# Mutating a nanobody against a Minhovirus transcriptional regulator

The target is a transcriptional regulator from Minhovirus, or possibly one domain of it: MNKERAELLRRFWTAMDVLIEEQKTTISKVVGNNISLAKQKELNPTLDRMRLFAERLNLNFTEYLTKITNEMEKINDSKR

The starting nanobody, numbered sequentially rather than by an antibody scheme: EVQLQESGGGLVQAGGSLRLSCAASGSISSFKYTGWYRQAPGKQREVVAVIISSGFTFYVDSVKGRFTISRDNAKNTVYLQMNSLKPEDTAVYYCNVVRNTPSSEEEWGKGTLVTVSS

Predicted structure:
């Protein structure tokens, strides 16, 4: 995994942590399997799995993708 | 209002490749994300690939490693490069965008047929 993809994946999981906190749940309840990789910000999920994350965050898939995208944009802006 | 037009579909033998294009009437840099979906005969429409505004991409497991979603903001176009095609990939392929607005409105293209023969 190159540095650019690794950084984007770290931003994705940082955004996930925000959504998990907003829903007052835990990373273990949302992610389930491979939680160690998720905590290390190294889990690269498929769309099939992301649909499950959305469900467990009480979001439909469009809402989930929208919120993740918004949070990842905030993270990128703060590092400028 | 955004209008989307897919192109690049057709008949191809298994193991072959196709590149789908989705031309948008508005700037694609203003979208939260864009994606490709497909609908096989008698099946529900399913997501295939998504690219979000940061450039990060996601794929369904069945196409990972074979398909690549990309975008060209200057041409207002989203692409799906489909390699190592299988008969199971036969479907009508639709592009979709979600606008970067408070309402997050979805827009869909009319679709392009991909047929993969054995």
């Amino acid at each position: 995994m190159n540095k650019e993809r690794a950084e984007l994946l770290r931003r994705f999981w940082t955004a996930m942590d925000v959504l998990i906190e907003e829903q007052k749940t835990t990373i273990s309840k949302v992610v389930g399997n491979n939680i160690s990789l998720a905590k290390q910000k190294e889990l690269n999920p498929t769309l099939d799995r992301m649909r499950l994350f959305a469900e467990r965050l009480n979001l439909n898939f469009t809402e989930y993708l929208t919120k993740i995208t918004n949070e990842m944009e905030k993270i990128n802006d703060s590092k400028r | 209002e955004v209008q989307l037009q897919e192109s690049g579909g057709g008949l191809v033998q298994a193991g072959g490749s196709l590149r789908l294009s989705c031309a948008a009437s508005g700037s694609i840099s203003s979208f939260k994300y864009t994606g490709w979906y497909r609908q096989a005969p008698g099946k529900q429409r399913e997501v295939v690939a998504v690219i979000i505004s940061s450039g990060f991409t996601f794929y369904v497991d069945s196409v990972k490693g074979r398909f690549t979603i990309s975008r060209d903001n200057a041409k207002n176009t989203v692409y799906l490069q489909m390699n190592s095609l299988k008969p199971e990939d036969t479907a009508v392929y639709y592009c979709n965008v979600v606008r970067n607005t408070p309402s997050s409105e979805e827009e869909w293209g009319k679709g392009t047929l991909v047929t993969v023969s054995s």

Every verdict on binding comes from a prediction about the interface, so structures and outcomes alike are computed, not measured.

## Round 1: V50P

With V50P in CDR2, the nanobody is far less likely to bind, by the model. The valine rests against target L47 and L65, whereas the proline variant cannot be placed reliably. Proline removes a backbone NH and restricts the chain, so it may distort the strand as well as disturb the packing. The starting design remains the current lead.

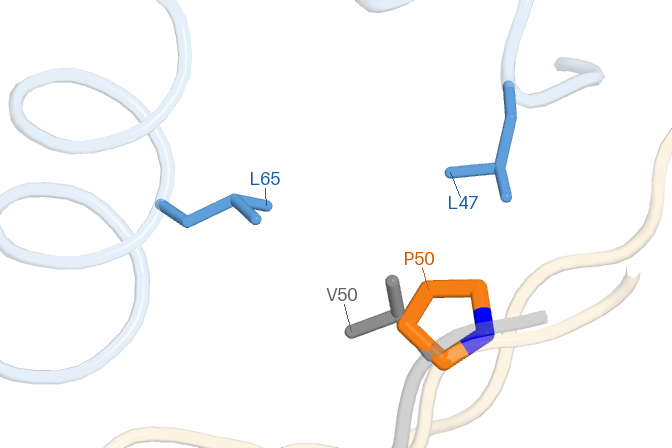
V50P near target L47 and L65, with the old side chain gray, the new one orange and target residues blue. The close-ups each come from a single predicted structure, whose polar contacts are dashed; a bond that most other predictions lack is treated as absent in the text.

## Round 2: E106H

E106H in CDR3 leaves the modelled interaction about the same and is not kept. Histidine preserves the glutamate's hydrogen bond to target T62 and adds packing there, while binder V50 loses its contact with target L65. A negative charge seems unnecessary opposite this neutral hydroxyl.

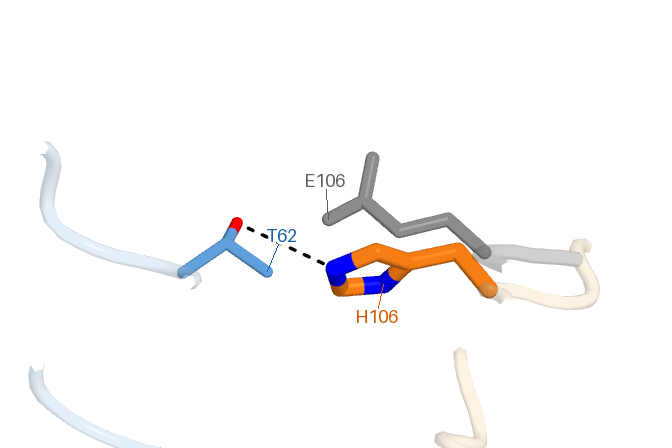
E106H beside target T62.

## Round 3: V50S and F58W

The CDR2 pair V50S and F58W underperforms badly in silico and is dropped. In the current lead, V50 meets target L47 and L65, and F58 meets target F12, L47 and M50. The variant has no dependable binding geometry. Serine may be too polar for this greasy patch, or tryptophan too bulky, but the two effects cannot be separated.

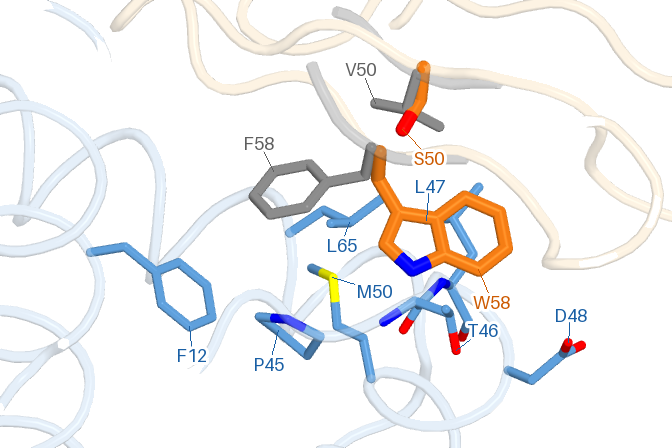
V50S and F58W laid onto the earlier design's pose, among target residues including F12, L47, M50 and L65.

## Round 4: S104N

By the score, S104N in CDR3 ties with the current lead. Serine only grazes target T66, and the longer asparagine settles against it. That extra contact brings no evident benefit, so serine stays.

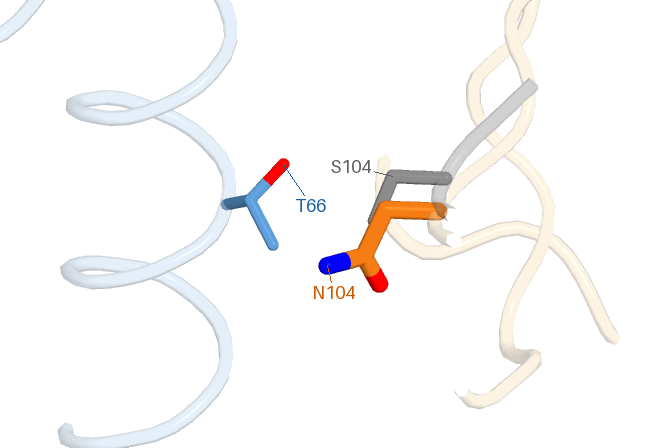
S104N next to target T66.

## Round 5: Y33D

The modelled interaction gets weaker with Y33D in CDR1, and the mutation is discarded. Tyrosine lies against target L65, but with aspartate the complex is too uncertain to read contacts from. A plausible cause is the cost of stripping water from a carboxylate beside a leucine, which offers it no polar partner.

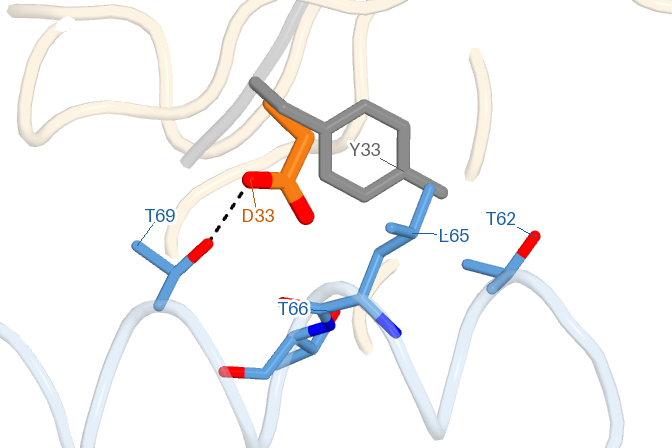
Y33D with target T62, L65, T66 and T69.

## Round 6: Y33L

Y33L performs about as well in silico as the current lead. Leucine takes over the tyrosine's contact with target L65, suggesting that an aromatic ring and hydroxyl are not required here. The binder keeps Y33.

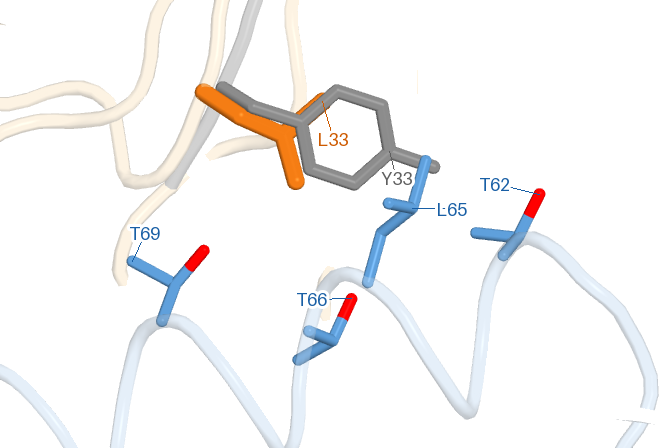
Y33L with target T62, L65, T66 and T69.

## Round 7: S53H

S53H in CDR2 makes binding neither more nor less likely, by the model, and is not adopted. Both serine and histidine hydrogen-bond to target E73, so the larger side chain appears simply to do the same job.

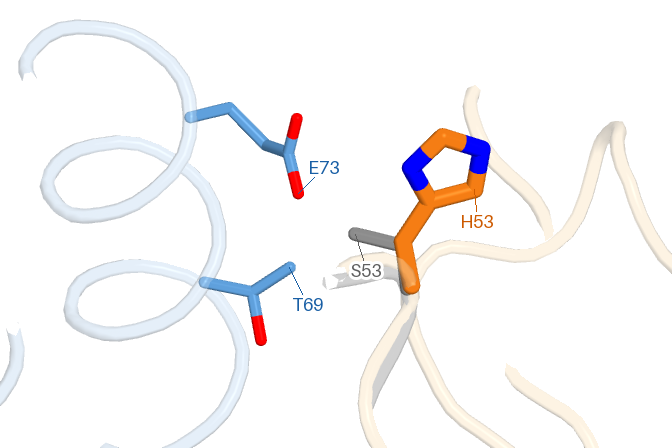
S53H near target T69 and E73.

## Round 8: S53Y

S53Y comes out level by the score. Tyrosine lies against target E73 and hydrogen-bonds to its backbone, in place of the bond serine makes with that residue. The position evidently has room for a ring but gains little from one, and the current lead stands.

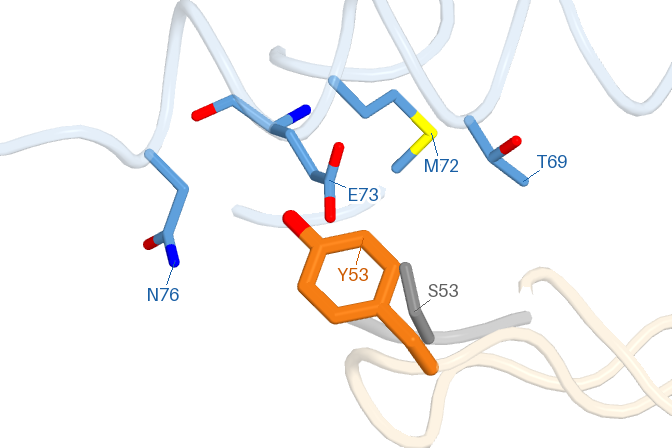
S53Y among target T69, M72, E73 and N76.

## Round 9: V50G and F58G

Together, V50G and F58G are far inferior by the score and are rejected. Glycine removes the side chains that cover target F12, L47, M50 and L65, and no trustworthy arrangement of the complex emerges. Lost hydrophobic burial is a likely reason, perhaps compounded by a looser backbone, though neither mutation can be blamed alone.

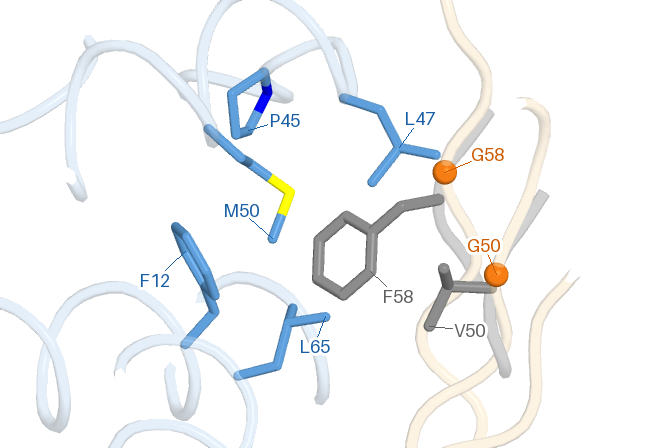
V50G and F58G with target F12, P45, L47, M50 and L65.

## Round 10: S53N

The modelled interaction hardly changes with S53N, so serine is retained. Asparagine only brushes target E73, and the hydrogen bond disappears. Taken with the histidine and tyrosine results, this suggests that the bond contributes little, as is common when water can supply a replacement.

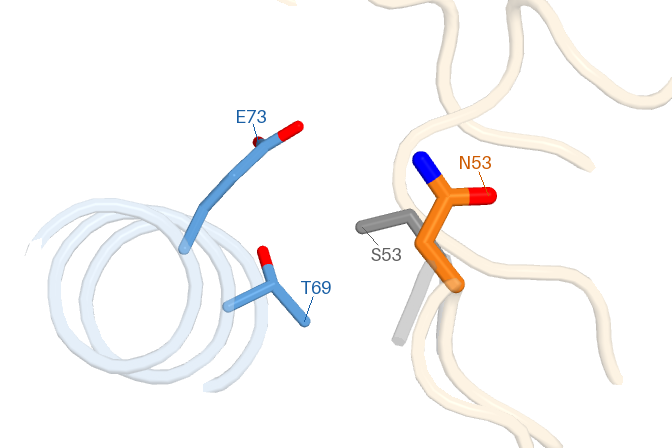
S53N near target T69 and E73.

## Round 11: I52L

I52L in CDR2 outperforms the starting design by a wide margin in silico and becomes the current lead. Isoleucine presses on target M72, whereas leucine makes only glancing contact with target I68, T69 and M72. Elsewhere, binder F58 picks up target P45.

These contacts do not explain so large a gain. Moving the side-chain branch one carbon away from the backbone might let CDR2 seat more comfortably, but that is conjecture.

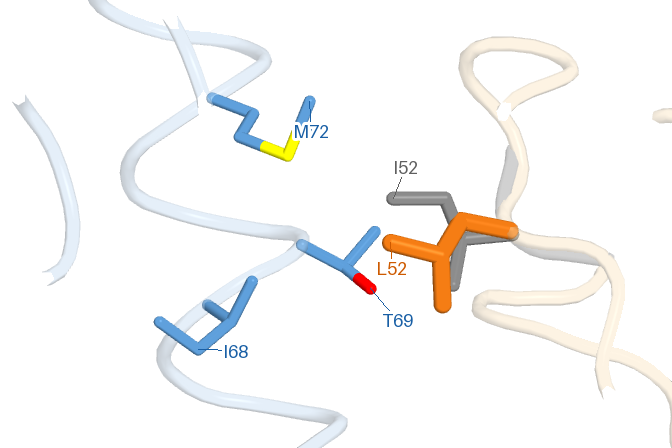
I52L facing target I68, T69 and M72.

## Round 12: Y33S

Adding Y33S makes no appreciable difference by the score, and it is not carried forward. Serine scarcely reaches target L65, which tyrosine covers, and binder V60 loses contact with target D48. Meanwhile, new hydrogen bonds link the binder's K32 backbone to target T69 and binder T57 to target R5, possibly offsetting those losses.

Since a small neutral residue is tolerated, the trouble with Y33D looks more like charge than size, although that test preceded I52L.

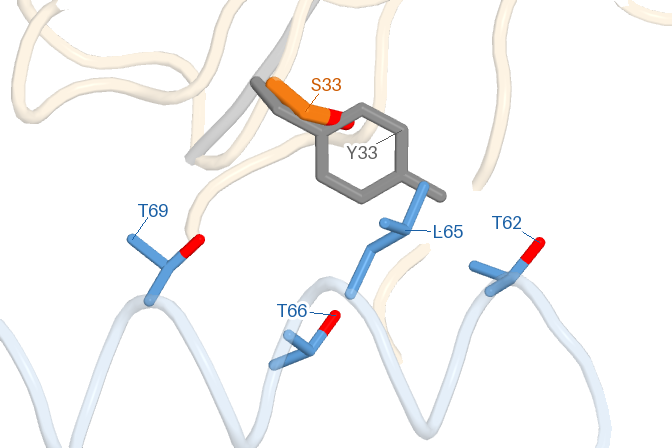
Y33S with target T62, L65, T66 and T69.

## Round 13: S54V

With S54V in CDR2, the modelled interaction gets stronger, and the mutation joins I52L in the current lead. Serine skims target L8, R11 and M72, while valine nestles against target M72 and E73. Its methyl groups probably suit the methionine and the nonpolar stretch of the glutamate better than a small hydroxyl does.

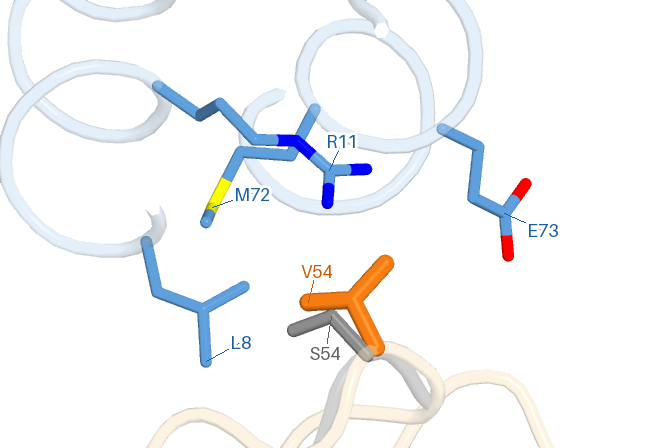
S54V among target L8, R11, M72 and E73.

## Round 14: F56T and F58G

Combining F56T and F58G in CDR2 makes the nanobody less likely to bind, by the model, and neither is kept. In the current lead, F56 spans target R5, L8, L9, F12 and M72, but threonine retains only faint contact with L8 and M72. Glycine at binder position 58 gives up target F12 and M50 and just grazes L47.

The surroundings shift too. Binder V50 leaves target L65, binder V60 meets target L47, and binder D61 comes up against target D48, bringing two negative charges together. Lost nonpolar packing and this repulsion could both contribute, and each mutation's share is unknown.

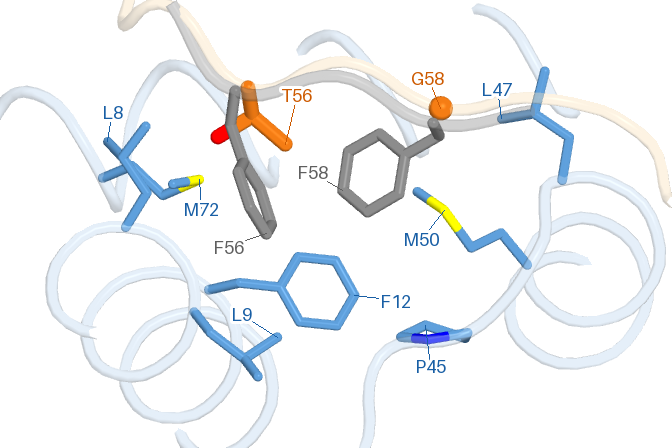
F56T and F58G with target L8, L9, F12, P45, L47, M50 and M72.

## Round 15: K32L

K32L in CDR1 is inferior by the score, so lysine stays. It lies along target T66 and T69, hydrogen-bonds to target N70 and forms a salt bridge with target E73. Leucine keeps the contacts with both threonines but makes neither polar interaction, which points to the charged tip as the valuable part of the lysine.

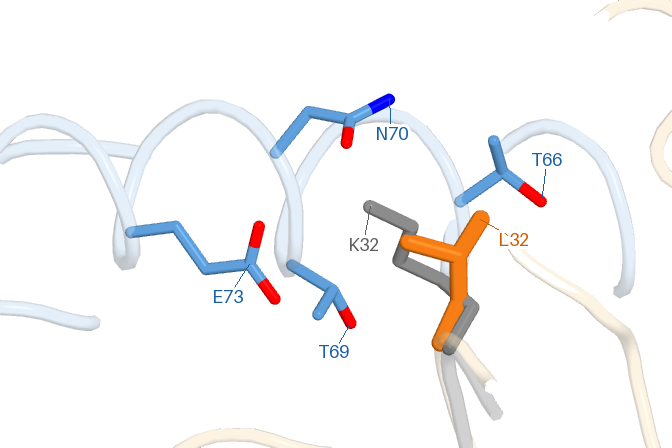
K32L alongside target T66, T69, N70 and E73.

## Round 16: F56I and E106Q

F56I with E106Q outperforms the current lead in silico, and both are kept. Isoleucine holds on to target L8, L9 and M72 while giving up the phenylalanine's contacts with target R5 and F12. Glutamine, like the glutamate before it, touches and hydrogen-bonds to target T62. Binder V50 loses target L65.

The contacts offer no clear reason for the gain. A more compact side chain may fit better at binder position 56, or a neutral amide may be easier to bury at 106, but neither mutation is tested alone.

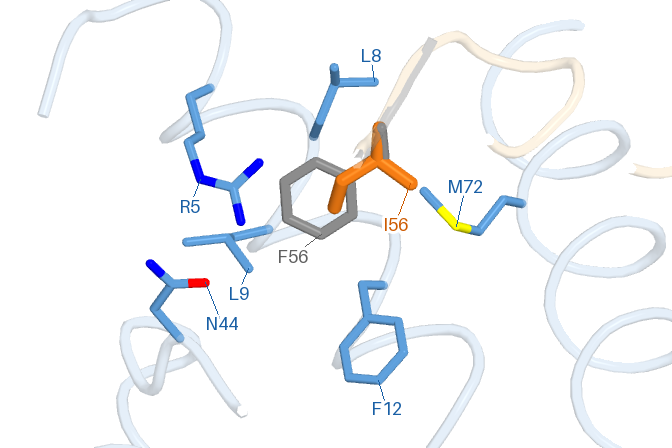
F56I among target R5, L8, L9, F12, N44 and M72.

## The design with I52L, S54V, F56I and E106Q

The best design overall carries I52L, S54V, F56I and E106Q. By the model, it is far more likely to bind than the starting nanobody, and its interface is predicted with confidence.

Its sequence: EVQLQESGGGLVQAGGSLRLSCAASGSISSFKYTGWYRQAPGKQREVVAVILSVGITFYVDSVKGRFTISRDNAKNTVYLQMNSLKPEDTAVYYCNVVRNTPSSEQEWGKGTLVTVSS

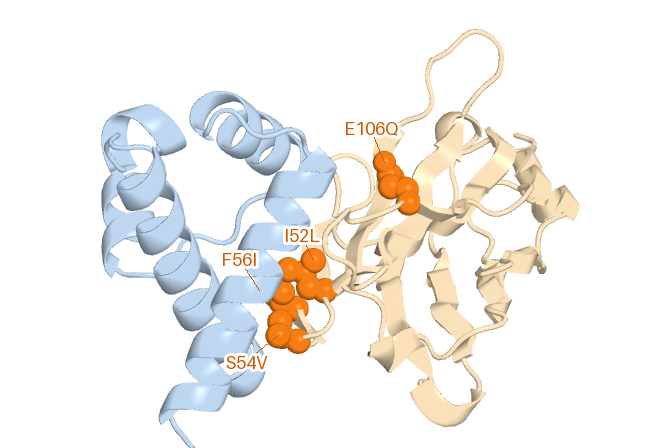
The whole final complex, with the target pale blue, the binder pale orange and the side chains that differ from the start as orange spheres.

## What this target wants from a binder

The predictions favor a largely hydrophobic CDR2. Binder F58 covers target F12, P45, L47 and M50. Binder V47 and V50 also meet target L47, and binder Y59 pairs with it backbone to backbone. Nearby, binder V54 and I56 gather around target M72, with I56 extending to target L8 and L9. Shape seems to matter as well: leucine is strongly preferred to isoleucine at binder position 52, despite its light contact.

Among the polar contacts, the predictions favor lysine at binder position 32, reaching target N70 and E73. Every residue tried at binder position 106 hydrogen-bonds to target T62, and no negative charge is needed. Binder position 53 accepts varied polar side chains, 104 takes serine or asparagine, and 33 tolerates neutral residues of different sizes.

The binder changes to avoid, by the model, are proline at 50, aspartate at 33 and leucine in place of K32. Every pair that replaces F58 also fares worse. F58 is never mutated alone, but keeping it, with nonpolar side chains at 50 and 56, is the choice these predictions best support.